The starting design is a nanobody directed at an AfsR/SARP family transcriptional regulator from an unclassified Streptomyces.

Target sequence: MLADALSSAADLALQLHQYGDAVRLCEQATAIDPLREVAWRVRMRAANALGDDDGVLTAFQGCETALARIDATPSPSTRKLLKQLQR

Starting nanobody: QVQLVESGGGLVQAGGSLRLSCAASGFTFSDAFMYWYRQAPGKEREWVAAINGDGSITRYADSVKGRFTISRDNAKNTVYLQMNSLKPEDTAVYYCNVFTEVSGGYFDDYWGQGTQVTVSA

Computed backbone of the complex, before any changes:
Amino acid sequence: MLADALSSAADLALQLHQYGDAVRLCEQATAIDPLREVAWRVRMRAANALGDDDGVLTAFQGCETALARIDATPSPSTRKLLKQLQR
Amino acid sequence: QVQLVESGGGLVQAGGSLRLSCAASGFTFSDAFMYWYRQAPGKEREWVAAINGDGSITRYADSVKGRFTISRDNAKNTVYLQMNSLKPEDTAVYYCNVFTEVSGGYFDDYWGQGTQVTVSA
């Protein structure tokens, strides 16, 4: 739906090196559907591409906060991405 | 100003049903993930159910799956909780909640005043 479309557009913006656009689109996607981890992962990748190490961690923590509201935690894919990007 | 007003609580015998309503105002309702929580006497508040803005995604706590159904009517700015096969352990104050990201991983959190549900054996 709208959150899926925004996440797909953000991923495309990331592939096109339009990192500011990728972040803005993902922020809209997570505001609409904060439980959609794919949007949080695109935010992490976009922040990493910008050299924004704090932004990577903040995106992960946002994902944690949203999932904690329904007694869940980030998926293995999201946790693995964080470890990969924190080198 | 965000306002959430719950209604529909009451006393019901075990095995019975109730439908809760939450009337919302002060935000773009059709964009917002909406949540139900409950708090039993002497216990911490616990999550019950969640529904996304267009109603296409619903999530439930394990303790209520198959018995409770969350839904929404965006024309009326209202979210519902249909509670079937009620058990005494469902006795609690039920709260409507909206929770949304405002910036960079930070969230706002708004609650109604709650509606009492009491399930007698």

Numbering runs sequentially along each chain, without an antibody scheme. All structures and outcomes here come from computation, and none is confirmed by experiment.

The nanobody's CDR1 rests on target residues 33 to 35, while its CDR3 reaches target residues 30, 31, 40 and 43 and the helix carrying G62, T65 and A66. The target's R69 is surrounded by the binder's Y37, N97, F99 and D109, and the target's I70 lies against the binder's Y35 and W47. Each mutant is built on, and compared with, the best design so far, called the incumbent.

G105, in CDR3, only grazes the target's R43, T58 and G62. Is G105L a gain-of-affinity substitution? No, predicted affinity falls sharply. No reliable binding pose emerges, perhaps because the loop needs glycine's flexibility or lacks room for leucine.

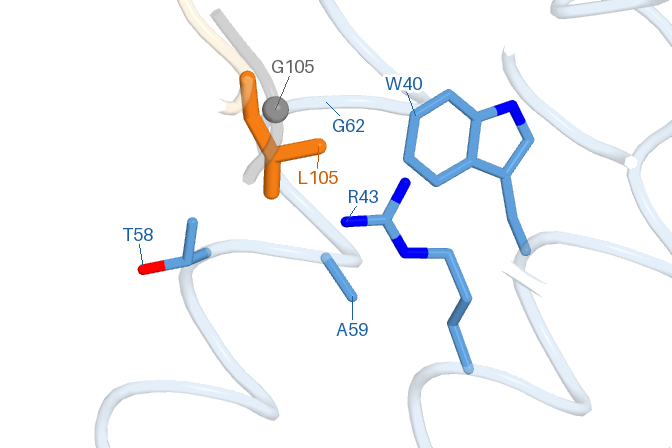
G105L near the target's R43, T58 and G62, with the old side chain gray, the new one orange and target residues blue. The close-ups each come from a single predicted structure, whose polar contacts are dashed; a bond that most other predictions lack is treated as absent in the text.

D109, also in CDR3, forms a salt bridge with the target's R69. What effect does D109E have? Predicted affinity decreases greatly, and the pose becomes uncertain. The charge is preserved, so the extra methylene probably misplaces the carboxylate.

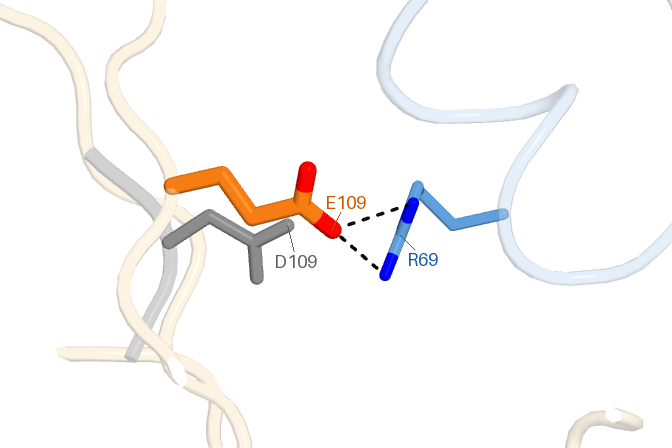
D109E beside the target's R69.

E101, in CDR3, hydrogen-bonds to the target's T30 and pairs with its R43. Does E101V leave binding better or worse? Neither; modelled binding is about equal, and the incumbent stays. Valine trades those polar bonds for contact with the target's W40, suggesting that the charge here is replaceable.

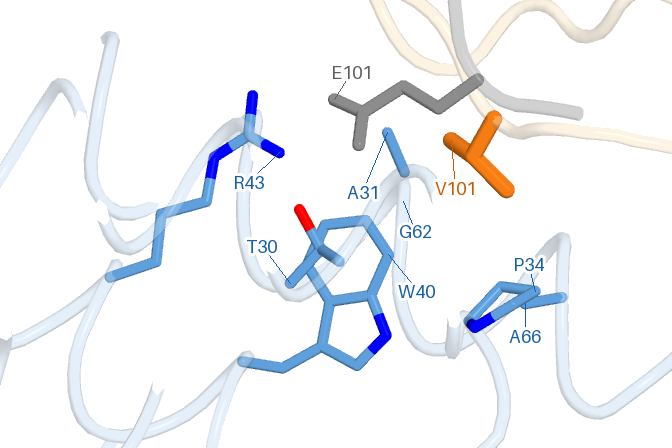
E101V among the target's T30, W40 and R43.

Does D109F, which removes the acid paired with the target's R69, gain affinity? No, it is predicted to lose a great deal, leaving no dependable pose. A ring can stack on arginine, but apparently cannot stand in for this short acid.

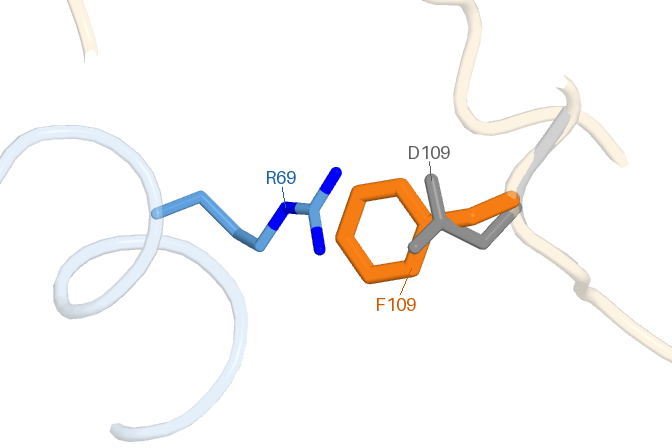
D109F, laid onto the earlier design's pose, beside the target's R69.

F99, in CDR3, lies against the target's A66 and R69, the partner of the binder's D109. How does F99L/D109E affect affinity? Computed affinity drops steeply, with no trustworthy pose. D109E does that alone, so this mutant says little about leucine.

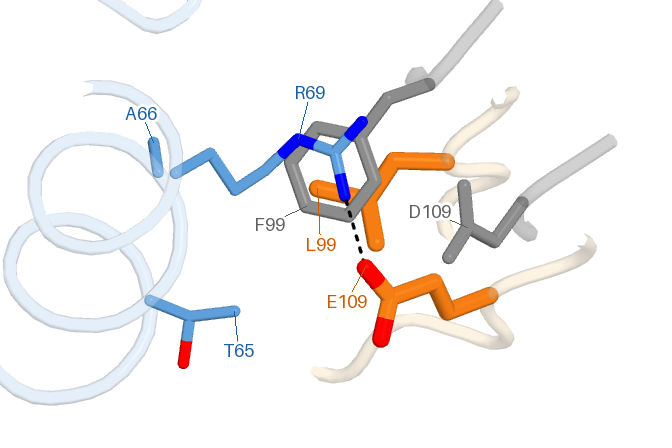
F99L/D109E near the target's T65, A66 and R69.

A32 in CDR1 has no lasting target contact, and D54 in CDR2 just brushes the target's M1. Is binding better or worse with A32Y/D54Y? Far better in the prediction, and this mutant becomes the incumbent. Y32 meets the target's A31 and I32, and Y54 covers its M1, though the binder's Y37 loses one hydrogen bond to the target's R69. The rings plausibly bury exposed nonpolar surface, but their shares cannot be separated.

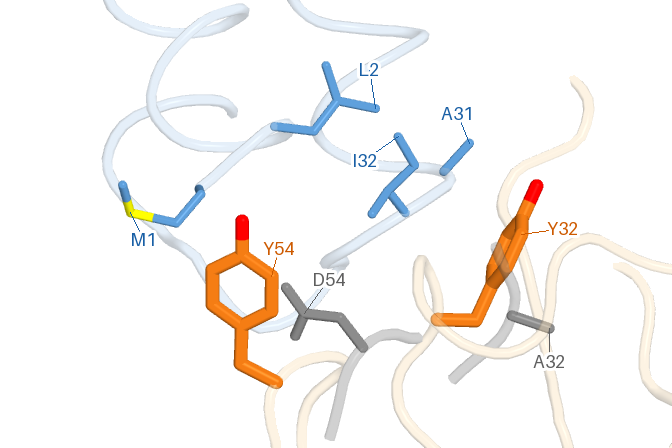
A32Y/D54Y with the target's M1, L2, A31 and I32.

N52 in CDR2 makes no consistent contact, while E101 touches the target's T30, A31, W40 and R43. Does N52R/E101M improve affinity? Yes, predicted affinity improves, and both substitutions are carried forward. R52 forms salt bridges with the target's D4 and D33, despite the like charge of target R36 nearby. M101 lies against the target's W40, G62 and A66 and makes a backbone hydrogen bond with its A31. Charge pairing, nonpolar packing or both may be responsible.

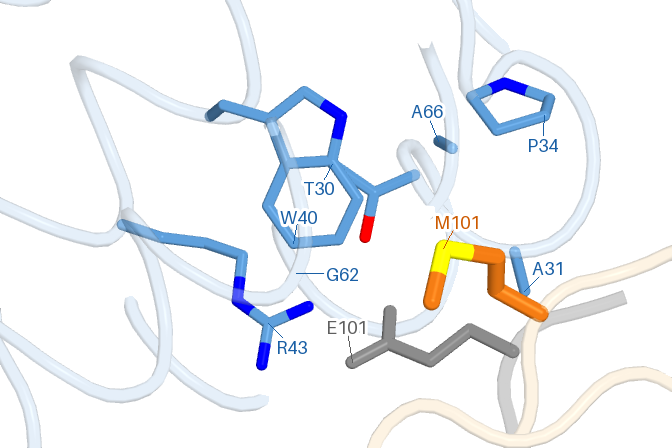
E101M among the target's A31, W40, G62 and A66.

F107, in CDR3, now contacts the target's T65, A66 and R69. What does F107I do to affinity? Modelled affinity increases, making this the incumbent. Isoleucine keeps only the target's T65 and R69, so the contacts do not explain the gain; a smaller side chain may fit better alongside the binder's M101.

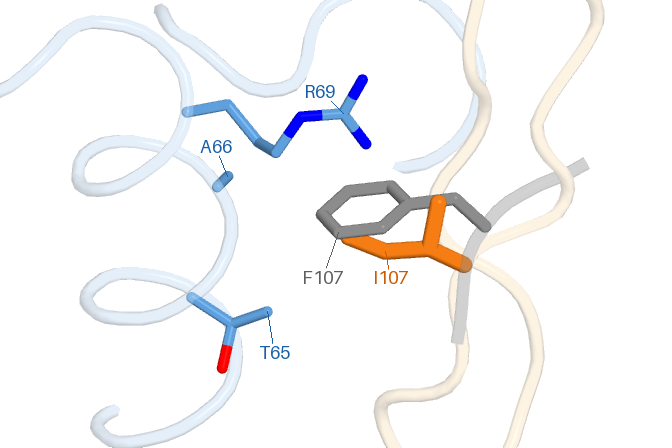
F107I against the target's T65, A66 and R69.

Y32 touches the target's I32, and R52 bridges its D4 and D33. Does Y32L/R52Y bind better or worse? Much worse, by prediction. L32 still reaches the target's I32, but Y52 only skims its M1 and A3. The lost salt bridges are the likelier cause, though neither substitution is tested alone.

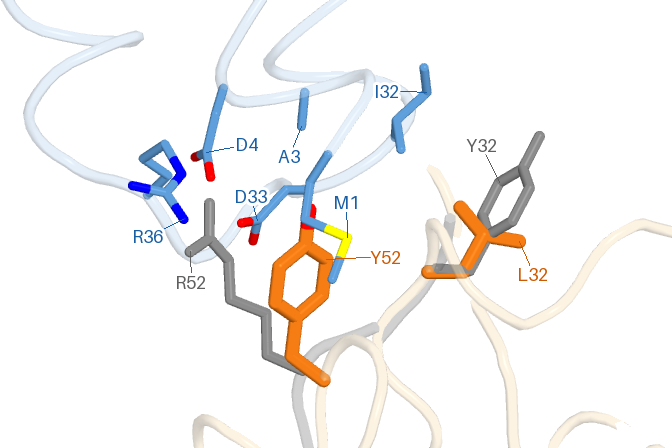
R52Y/Y32L near the target's D4, I32, D33 and R36.

F33, in CDR1, rests on the target's D33 and L35. Is F33Y a gain-of-affinity substitution? No, computed affinity is essentially unchanged, and F33 stays. Tyrosine keeps both contacts, so the hydroxyl seems to add little.

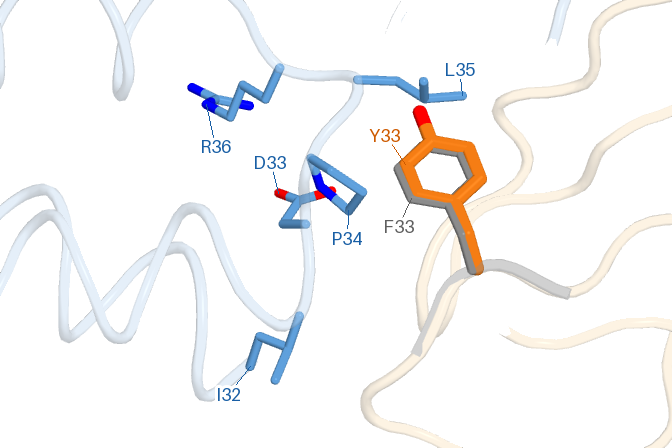
F33Y over the target's D33, P34 and L35.

I57 in CDR2 hardly reaches the target's R36, while I107 sits on its T65 and R69. What is the effect of I57F/I107V? None is discernible in the prediction, and the incumbent stands. F57 picks up the target's L35 while V107 nearly loses its partners. The effects may cancel, or both may be small.

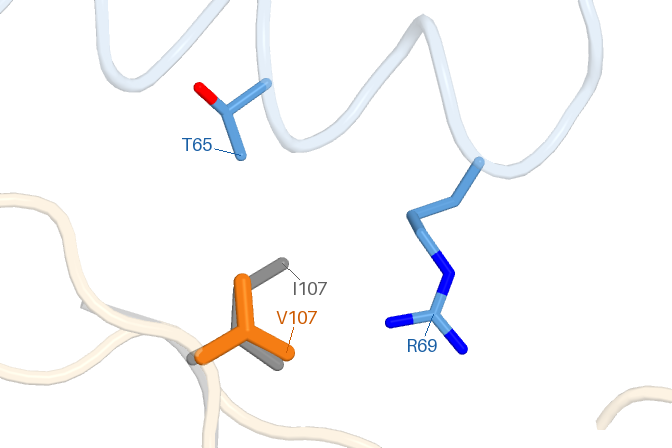
I107V beside the target's T65 and R69.

Y35 lies on the target's L35 and I70, and I57 is at the edge of its R36. Does Y35D/I57P leave binding better or worse? Predicted binding is far worse. Neither new residue holds a contact. Aspartate probably suits this hydrophobic patch poorly, and proline may also distort CDR2.

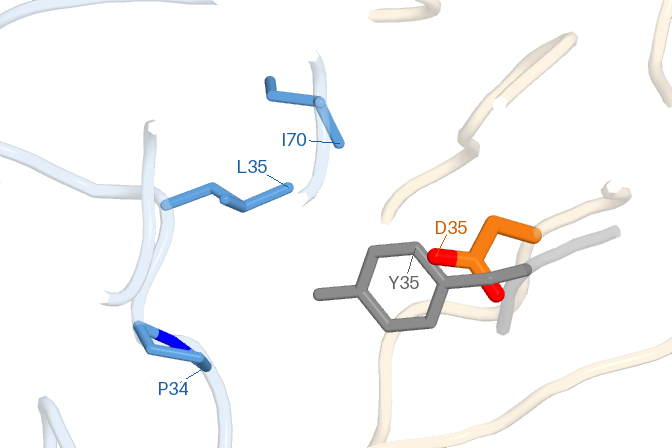
Y35D near the target's P34, L35 and I70.

D31, in CDR1, touches the target's L2, and Y35 covers its L35 and I70. Does D31N/Y35W raise affinity? No, it greatly reduces modelled affinity. N31 makes only glancing contact. W35 keeps its partners and adds the target's R69, but the binder's Y37 loses its bond to that arginine's backbone, and its R52 parts from the target's D4. The larger ring may shift the whole interface, although D31N could contribute.

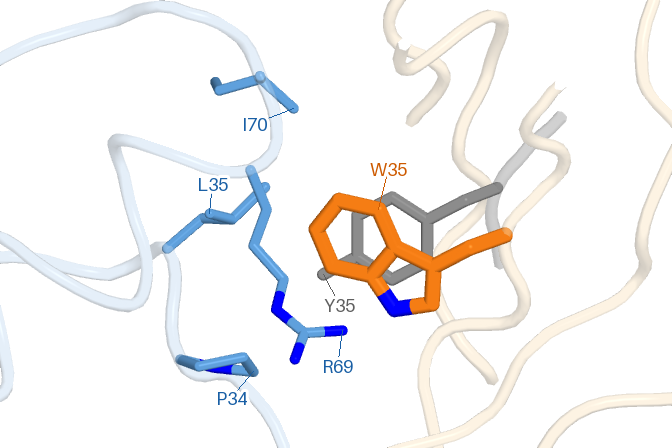
W35 from the Y35W substitution among the target's L35, R69 and I70.

How does Y35R alone, replacing the ring on the target's L35 and I70, affect affinity? Predicted affinity decreases sharply, and no convincing pose remains. A positive charge is probably unwelcome on a nonpolar patch so near the target's R69.

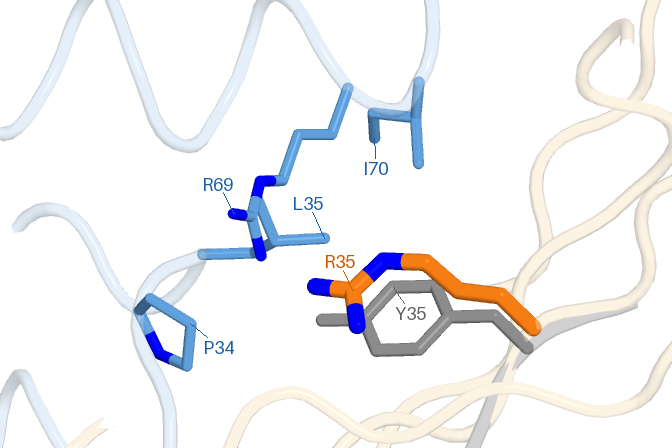
Y35R near the target's L35, R69 and I70.

F99 now sits against the target's P34 and R69. Is binding better or worse with F99D? Far worse, as computed, with the pose unresolved. An acid might pair with arginine, but this site seems to need a broad nonpolar surface.

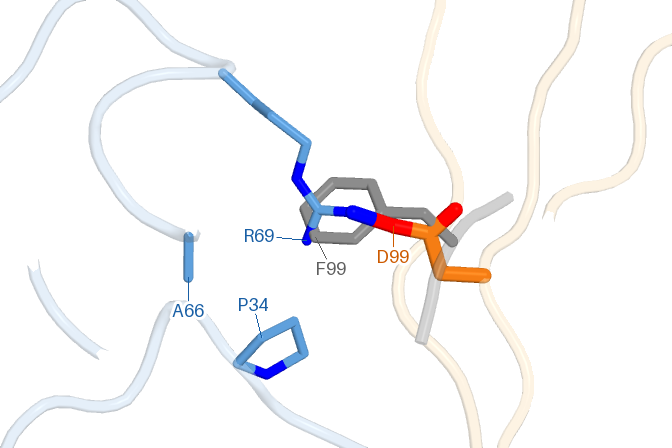
F99D near the target's P34, A66 and R69.

Y32 contacts the target's I32, and F99 its P34 and R69. Does Y32F/F99E gain affinity? No, predicted affinity drops heavily, and no reliable pose is found. The resemblance to F99D points toward the glutamate, leaving the importance of the Y32 hydroxyl unknown.

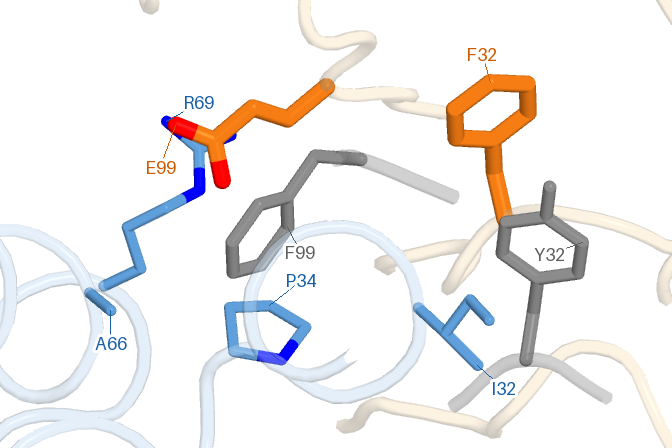
F99E/Y32F with the target's I32, P34 and R69.

In CDR2, A50 lightly touches the target's L35 and I70, and G53 its M1. What effect does A50E/G53L have? Modelled affinity decreases greatly, and the pose is uncertain. Glutamate may bring charge to the hydrophobic patch, or leucine may strain the loop.

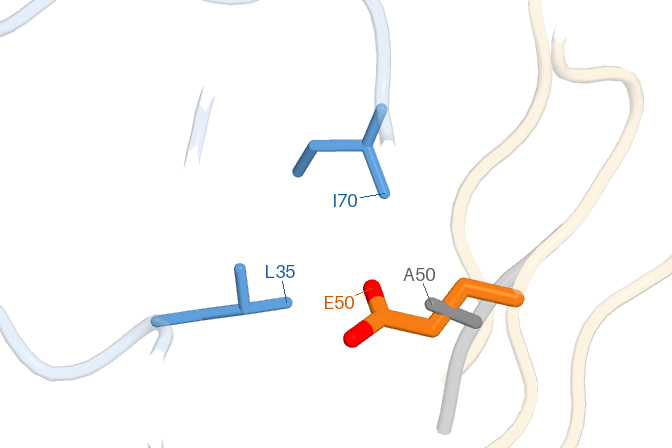
A50E near the target's L35 and I70.

Does Y32R/F99A, replacing the rings on the target's I32 and on its P34 and R69, bind better or worse? Much worse in the model. R32 finds no stable partner, and A99 scarcely reaches the target's R69. Losing either ring's packing could account for it.

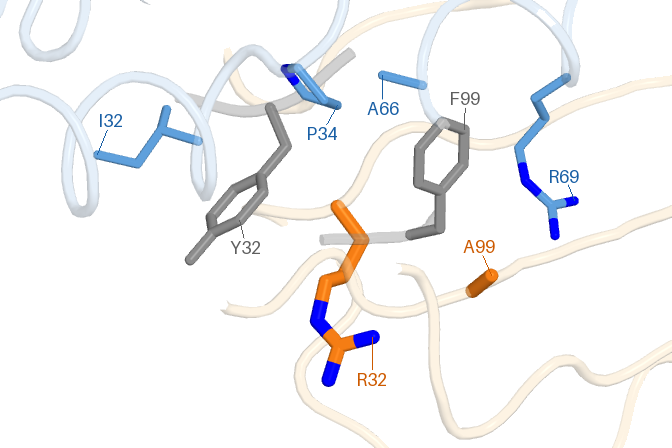
F99A/Y32R near the target's I32, P34 and R69.

The best design overall carries A32Y/N52R/D54Y/E101M/F107I. It has a confidently modelled interface and is predicted to bind far better than the start.

Final nanobody: QVQLVESGGGLVQAGGSLRLSCAASGFTFSDYFMYWYRQAPGKEREWVAAIRGYGSITRYADSVKGRFTISRDNAKNTVYLQMNSLKPEDTAVYYCNVFTMVSGGYIDDYWGQGTQVTVSA

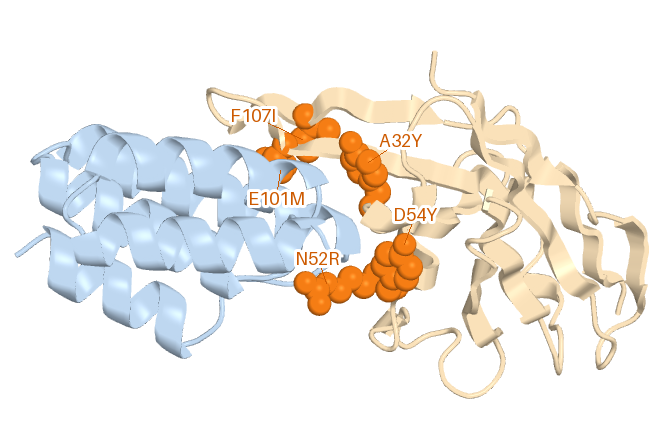
The whole final complex, with the target pale blue, the binder pale orange and side chains that differ from the start as orange spheres.

For this target, the predictions favor surrounding its R69 with a short acid at binder position 109, phenylalanine at 99 and hydrogen bonds from the binder's Y37. They favor tyrosine at binder position 35 over the target's L35 and I70, either phenylalanine or tyrosine at 33, and isoleucine over phenylalanine at 107.

Further predicted gains come in pairs: tyrosines at binder positions 32 and 54 for the target's I32 and M1, and arginine at 52 for its D4 and D33 together with methionine at 101 for the surface around its W40. The predictions argue against charge at binder positions 35 and 99, a longer or aromatic side chain at 109, and leucine in place of G105. Extra bulk at 35 and larger residues at 50 and 53 also look risky, though that evidence comes only from double mutants.